Mutating an antibody Fv against a DUF3892 domain-containing protein

A tyrosine on a strand was the landmark of this site on the DUF3892 domain-containing protein, lying near a helix that mixed acidic and hydrophobic side chains. The binder was an antibody Fv, numbered here sequentially along each chain. All structures were computed, and the effect of each mutation was inferred from the predicted interface rather than measured.

Target: MNDKAKIIKVRKNAQGDITDVMLNDGNVYSVNDAVALAKDHKIEGINVGQAKNGREYLRSNPNDIQSDNLDNLPVF

Starting design: VH: QVQLVQSGAEVKKPGASVKVSCKAFGYTSTGSAIHWVRQAPGQGLEWVGWIIINYGLTNYAQKFQGRVTMTRDTSISTAYMELSRLRSDDTAVYYCARRLLSQYYLDIWGQGTMVTVSS VL: DIQMTQSPSSVSASVGDRVTIACRASESIEDGVNWYQQRPGKAPQLLIYAADKLESGVPSRFSGSGSGTDFTLTINSLQPEDFATYYCQQSFDGSWTFGGGTKLEIK

Here is the predicted structure of the unmutated complex.
Amino acid sequence: MNDKAKIIKVRKNAQGDITDVMLNDGNVYSVNDAVALAKDHKIEGINVGQAKNGREYLRSNPNDIQSDNLDNLPVF
Amino acid sequence: QVQLVQSGAEVKKPGASVKVSCKAFGYTSTGSAIHWVRQAPGQGLEWVGWIIINYGLTNYAQKFQGRVTMTRDTSISTAYMELSRLRSDDTAVYYCARRLLSQYYLDIWGQGTMVTVSS
Amino acid sequence: DIQMTQSPSSVSASVGDRVTIACRASESIEDGVNWYQQRPGKAPQLLIYAADKLESGVPSRFSGSGSGTDFTLTINSLQPEDFATYYCQQSFDGSWTFGGGTKLEIK
């Protein structure tokens, strides 16, 4: 079993929403692909939230200081 | 030259399974997803699902959940779609199409594979 | 699933005409629409992505517009090779959907 993927960088739109992520495999993934990986438990420390409009988004796990982890990653 | 080449036409009986292959040429397949899209005779395009090649992770349209399996063999740059419990309304041309992981569209399409399910 | 409704289902036009094809999403998809051309007997080909961006190699007579729920594909000065079926497709969420298609026929 390979280790879980890890988000190392994020790309955001003007509203501050994550649109893309870079994983530790060096590839850039759309947020939709990253949500699919997170639902399959392939991304360390990440789960999926749902906004009022039904849009799914990446969310740090509540264990420890999870909500700040995504906000603290380098932007690219 | 970047291209996707699919396996040949298949004729199947209801209840059987079919496995279609899609071989990638001219680019590194682990930086992409392969989507499968089908088209019944005289009808429009219908999305079946995708596979992210590097992880083998799949996402299927709800209609096909439980009947479709997408796999890949990275050593030969080939993706597969298997559809089980075939019925006559699965008769269609099945296309594979490439999405580079940072993109939101299908830029290269295979030639299509006709699957006929005779009733 | 986000539904994509295309209109008209078919259109008859002459070489040189200007043709507009509409696509409506069942909910806002921002600019998350792509347009594909499918010539008879051939696989689809990408024309436009992100609502209004022209794919490399696509003639400038093709243009896309719209955002939110209402999108259009426009072909200025129709050419013989443009007689084909056109599909819109949303990539806004993880479950992609195509419109029903618009068949463009020679008058």

Each variant was made from the best design so far, called the incumbent.

1. Heavy-chain Y55F removed the hydroxyl from a CDR-H2 tyrosine that lay against target A5, L23, Y29 and L37 and hydrogen-bonded to target D25. The variant was predicted to outperform the starting design by a wide margin and became the incumbent. The phenylalanine gave up the hydrogen bond, kept the packing and also reached target K42. This largely hydrophobic patch probably charged more for stripping water from the hydroxyl than the bond repaid.

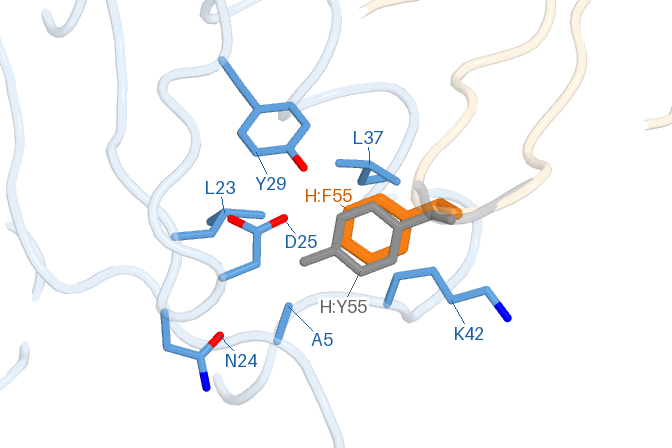
Heavy-chain Y55F, with the old side chain in gray, the new one in orange and target residues including L23, D25, Y29 and L37 in blue. The close-ups each come from a single predicted structure, whose polar contacts are dashed; the text counts only contacts that most of the models share.

2. Heavy-chain F55Y returned the hydroxyl to that patch, while light-chain F92D replaced a CDR-L3 residue that rested on target R55 and bonded through its backbone to target N32. Where both were made, predicted affinity fell steeply. The tyrosine regained target D25 and lost K42, and the aspartate kept only the backbone bond. Since the reversion alone could explain a large drop, the aspartate's own effect remained unclear.

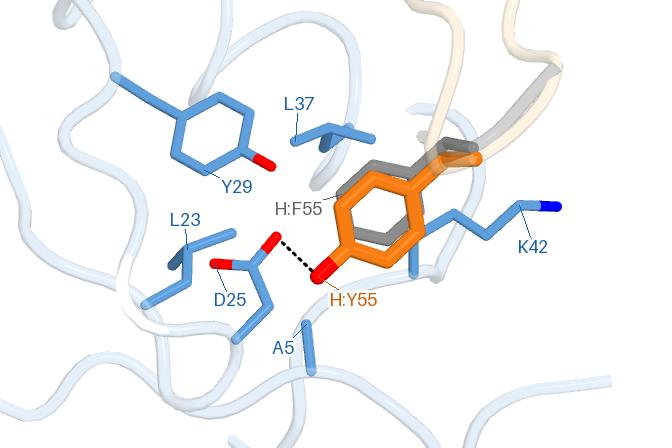
Heavy-chain F55Y among target A5, L23, D25, Y29, L37 and K42.

3. Heavy-chain T30H altered a CDR-H1 threonine whose backbone hydrogen-bonded to target N27. If this mutation were made, the model suggested, binding would be compromised. The histidine only grazed N27, and heavy-chain L101 also lost its packing there. The larger side chain may have nudged the loops away from this part of the strand.

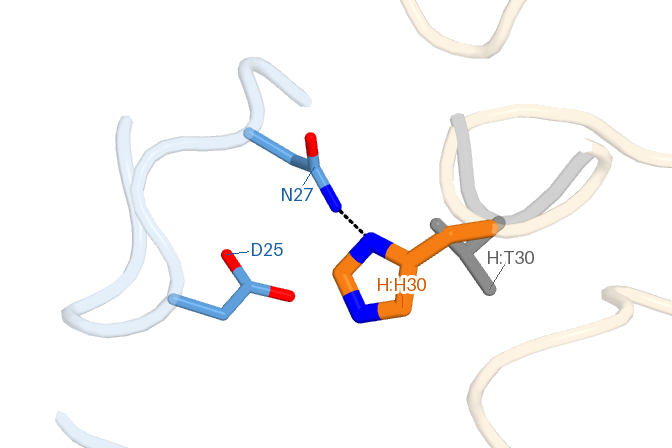
Heavy-chain T30H beside target D25 and N27.

4. Heavy-chain G56D added an acidic side chain at a CDR-H2 position with no lasting target contact. Once it was made, the modelled interaction was undermined. The aspartate found no partner either, but heavy-chain T30 and L101 lost their contacts with target N27, while heavy-chain N54 gained a hydrogen bond to target Y29. Glycine permits backbone angles that other residues resist, so the mutation may have reshaped the loop.

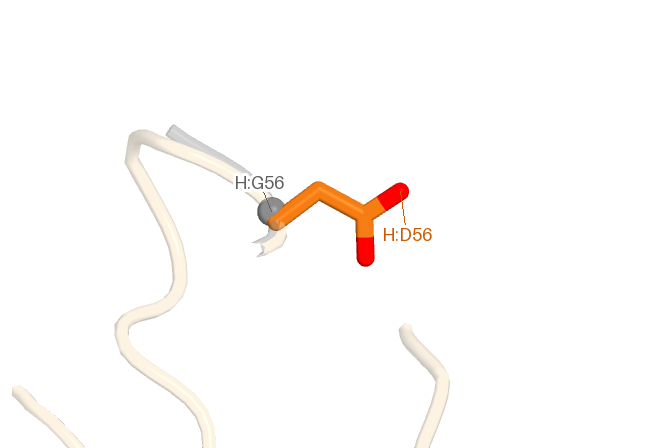
Heavy-chain G56D, with no target residue near enough to be drawn.

5. Heavy-chain T30Y put an aromatic side chain in place of the threonine whose backbone held target N27. With it introduced, binding was expected to weaken. The tyrosine merely brushed target D25 and N27. Heavy-chain N54 gained a bond to target Y29, but heavy-chain L101 again came off N27. As with histidine, a ring here seemed to disturb existing contacts while offering little of its own.

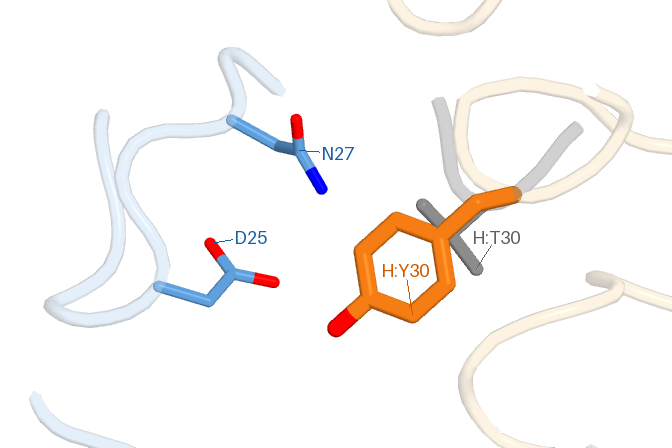
Heavy-chain T30Y near target D25 and N27.

6. Heavy-chain L101I changed a CDR-H3 leucine that packed against target N27 and Y29 and shared a backbone hydrogen bond with target S30. The variant's predicted engagement faded sharply. The model could not place the antibody reliably, so no new contacts were available to explain the loss. Isoleucine has leucine's size but branches nearer the backbone, which may have crowded a loop lying so close to the target strand.

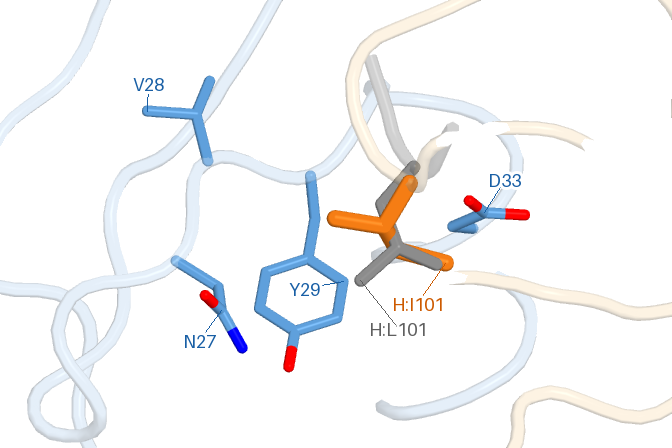
Heavy-chain L101I with target N27, V28, Y29 and D33.

7. Heavy-chain I52Y enlarged a CDR-H2 residue that touched target D33, and heavy-chain L101M replaced the leucine lying along target N27, Y29 and S30. Assessed together, they were predicted to underperform the incumbent badly. No dependable binding arrangement emerged. Either the bulky ring or the longer, more flexible methionine could have spoiled the fit, and the pair did not distinguish between them.

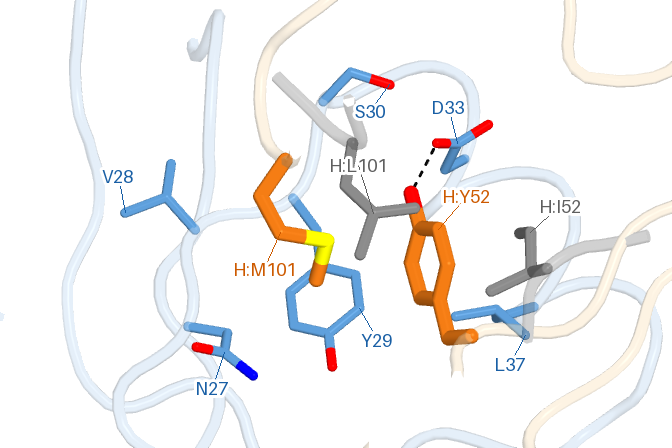
Heavy-chain I52Y and L101M with target residues including N27, Y29, S30 and D33.

8. Heavy-chain F55Y, in the patch around target L23, Y29 and L37, was combined with heavy-chain Y104D, at a CDR-H3 tyrosine that leaned on target S30. With both in place, computed affinity dropped a long way. Heavy-chain Y55 lost target K42 without recovering the bond to D25, and the aspartate scarcely reached S30. A poorly satisfied hydroxyl and lost ring packing were both plausible costs, though only the preference at heavy-chain position 55 had been tested alone.

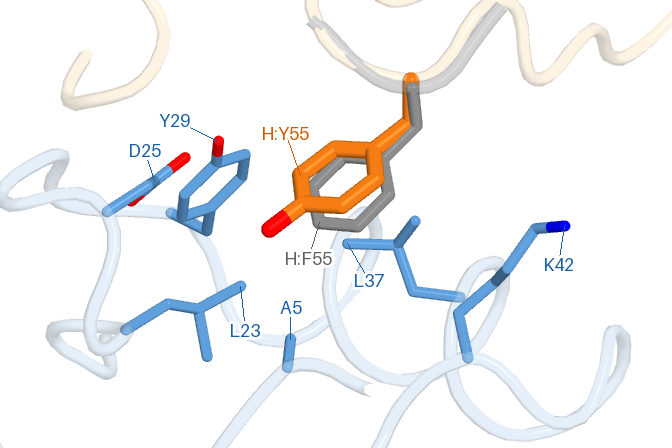
Heavy-chain F55Y with target residues including L23, D25, Y29 and K42.

9. Light-chain E30Y replaced a CDR-L1 glutamate that formed a salt bridge with target R55. Were it made, the prediction ran, binding would probably suffer. The tyrosine both hydrogen-bonded to the arginine and lay against it, but these neutral contacts apparently did not make up for the attraction between opposite charges.

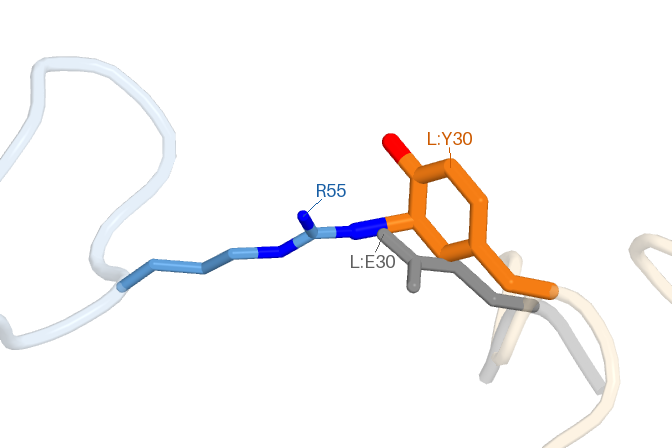
Light-chain E30Y next to target R55.

10. Heavy-chain I52Y, at the contact with target D33, came with heavy-chain S102E, at a CDR-H3 serine that sat against target V28. Once these were made, the predicted interaction was severely undermined, and the antibody's placement became uncertain. Both variants carrying I52Y had fared this way, suggesting too little room for the ring, although it was never tested alone. The long, charged glutamate might equally have fitted poorly beside the target's valine.

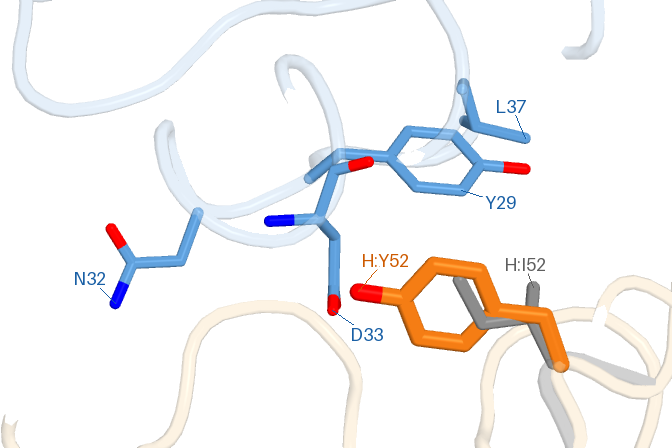
Heavy-chain I52Y, laid onto the earlier design's pose, with target Y29, N32, D33 and L37.

11. Heavy-chain I52L and S102G changed the same neighbors of target D33 and V28, moving a branch in one and removing the side chain of the other. With these introduced, binding was expected to improve, and the variant became the incumbent. The leucine settled against target L37, the glycine formed a backbone-to-backbone hydrogen bond with target V28, and heavy-chain Y104 gained a bond to target D20. In exchange, heavy-chain T30 and L101 lost their backbone bonds to target N27 and S30, and heavy-chain F55 left target K42. Glycine may have let CDR-H3 pair more comfortably with the strand, but neither mutation could be credited separately.

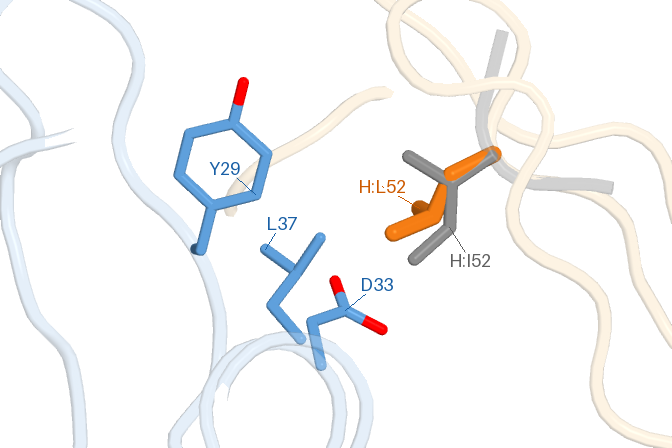
Heavy-chain I52L with target Y29, D33 and L37.

12. Heavy-chain N54S shortened a CDR-H2 residue that hydrogen-bonded to target D25. The variant's modelled engagement remained about steady, and the incumbent was kept. The serine lost that bond and only skimmed target Y29, while light-chain E27 gained a salt bridge to target R55. Either the bond to D25 was worth little or the distant gain offset its loss.

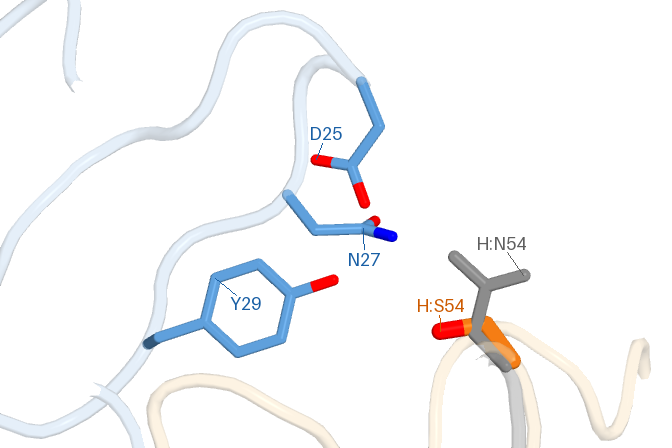
Heavy-chain N54S near target D25, N27 and Y29.

13. Heavy-chain L57V trimmed a CDR-H2 leucine that lay on the target helix at A36, L37 and D40. On assessment, it was predicted to outperform the incumbent and was carried forward. The valine kept those contacts and added target K42. Heavy-chain F55 also regained K42, heavy-chain W50 met target D33, and light-chain E27 formed a salt bridge with target R55. The shorter side chain probably let the whole loop sit closer to the helix.

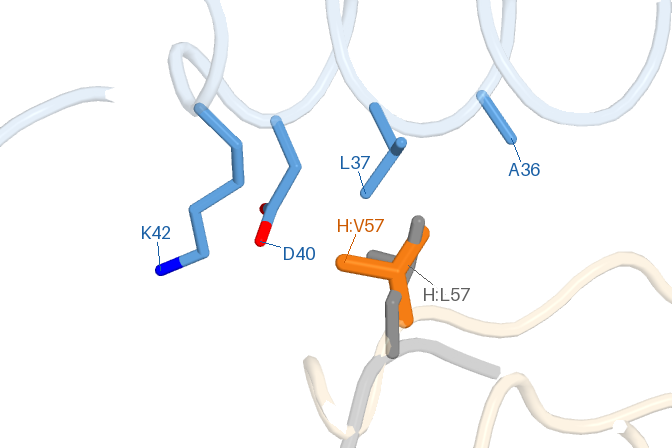
Heavy-chain L57V with target A36, L37, D40 and K42.

14. Heavy-chain V57L lengthened the residue touching target A36, L37, D40 and K42, and light-chain F92L replaced the ring resting on target R55. Where both were made, predicted affinity declined. Heavy-chain L57 lost target K42, and heavy-chain F55 lost both A5 and K42. Light-chain L92 kept its backbone bond to target N32 but left R55, and light-chain D93 lost its own backbone bond to N32. Undoing the valine could have accounted for the decline, leaving the ring's value unresolved.

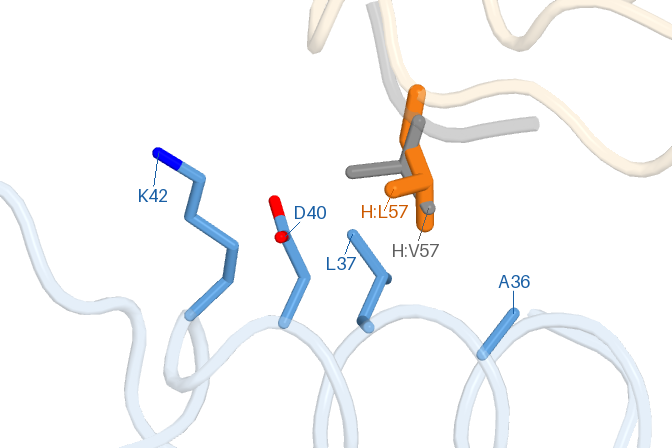
Heavy-chain V57L beside target A36, L37, D40 and K42.

15. Heavy-chain R99G removed the CDR-H3 arginine that formed a salt bridge with target D33. If it were made, the model indicated, binding would be gravely compromised. The complex no longer had a trustworthy predicted arrangement. The charge pair likely anchored the loop to the helix, although glycine may also have loosened the loop itself.

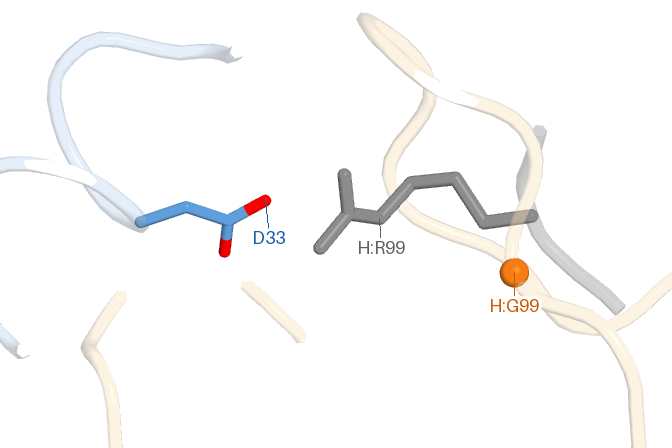
Heavy-chain R99G opposite target D33.

16. Heavy-chain W50Y exchanged a CDR-H2 ring that pressed on target D33 and A36, and light-chain G94S added a side chain where CDR-L3 hardly reached target N32. Once both were made, the computed interaction was roughly preserved, and the incumbent stayed. The tyrosine hydrogen-bonded to D33 and the serine packed against N32. At target R55, light-chain D93 gained a salt bridge as light-chain F92 lost its packing. Gains and losses appeared to balance.

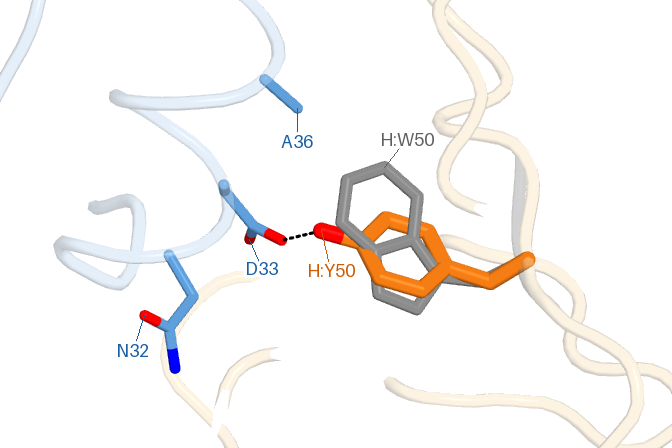
Heavy-chain W50Y with target N32, D33 and A36.

The best design overall was variant 13, which carried heavy-chain I52L, Y55F, L57V and S102G with an unchanged light chain. It was predicted to bind far better than the start, and its interface was modelled with confidence.

Final design: VH: QVQLVQSGAEVKKPGASVKVSCKAFGYTSTGSAIHWVRQAPGQGLEWVGWILINFGVTNYAQKFQGRVTMTRDTSISTAYMELSRLRSDDTAVYYCARRLLGQYYLDIWGQGTMVTVSS VL: DIQMTQSPSSVSASVGDRVTIACRASESIEDGVNWYQQRPGKAPQLLIYAADKLESGVPSRFSGSGSGTDFTLTINSLQPEDFATYYCQQSFDGSWTFGGGTKLEIK

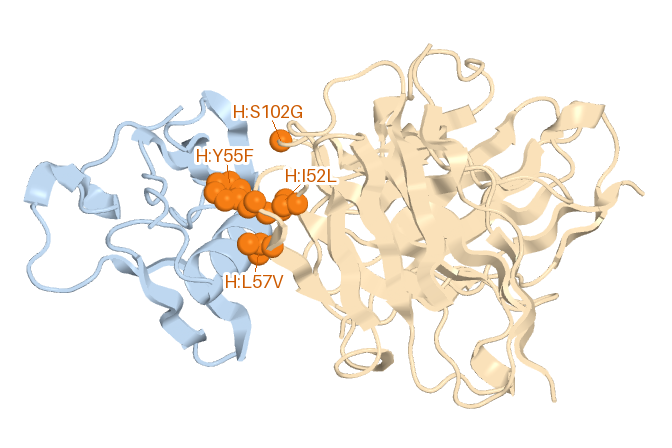
The whole final complex, with the target in pale blue, the binder in pale orange and the side chains that differ from the start as orange spheres.

Against this target, the predictions favored a compact hydrophobic face on CDR-H2. Its center was heavy-chain F55, a ring without a hydroxyl, on target A5, L23, Y29 and L37. Beside it, valine suited heavy-chain position 57 better than leucine. Along the target strand, they favored leucine at heavy-chain 101 and, as a pair, leucine at heavy-chain 52 with glycine at 102, whose backbone bonded to target V28. They also favored opposite charges, with heavy-chain R99 facing target D33 and acidic light-chain residues near target R55. Heavy-chain Y104 and light-chain F92 supplied further contacts, though neither was changed alone.

Serine at heavy-chain 54 was tolerated, as was heavy-chain W50Y together with light-chain G94S. In the heavy chain, the predictions argued against tyrosine at 55, isoleucine at 101, rings at 30, aspartate at 56, loss of the arginine at 99 and, less certainly, tyrosine at 52. In the light chain, they favored keeping the negative charge of E30 over trading it for a neutral ring.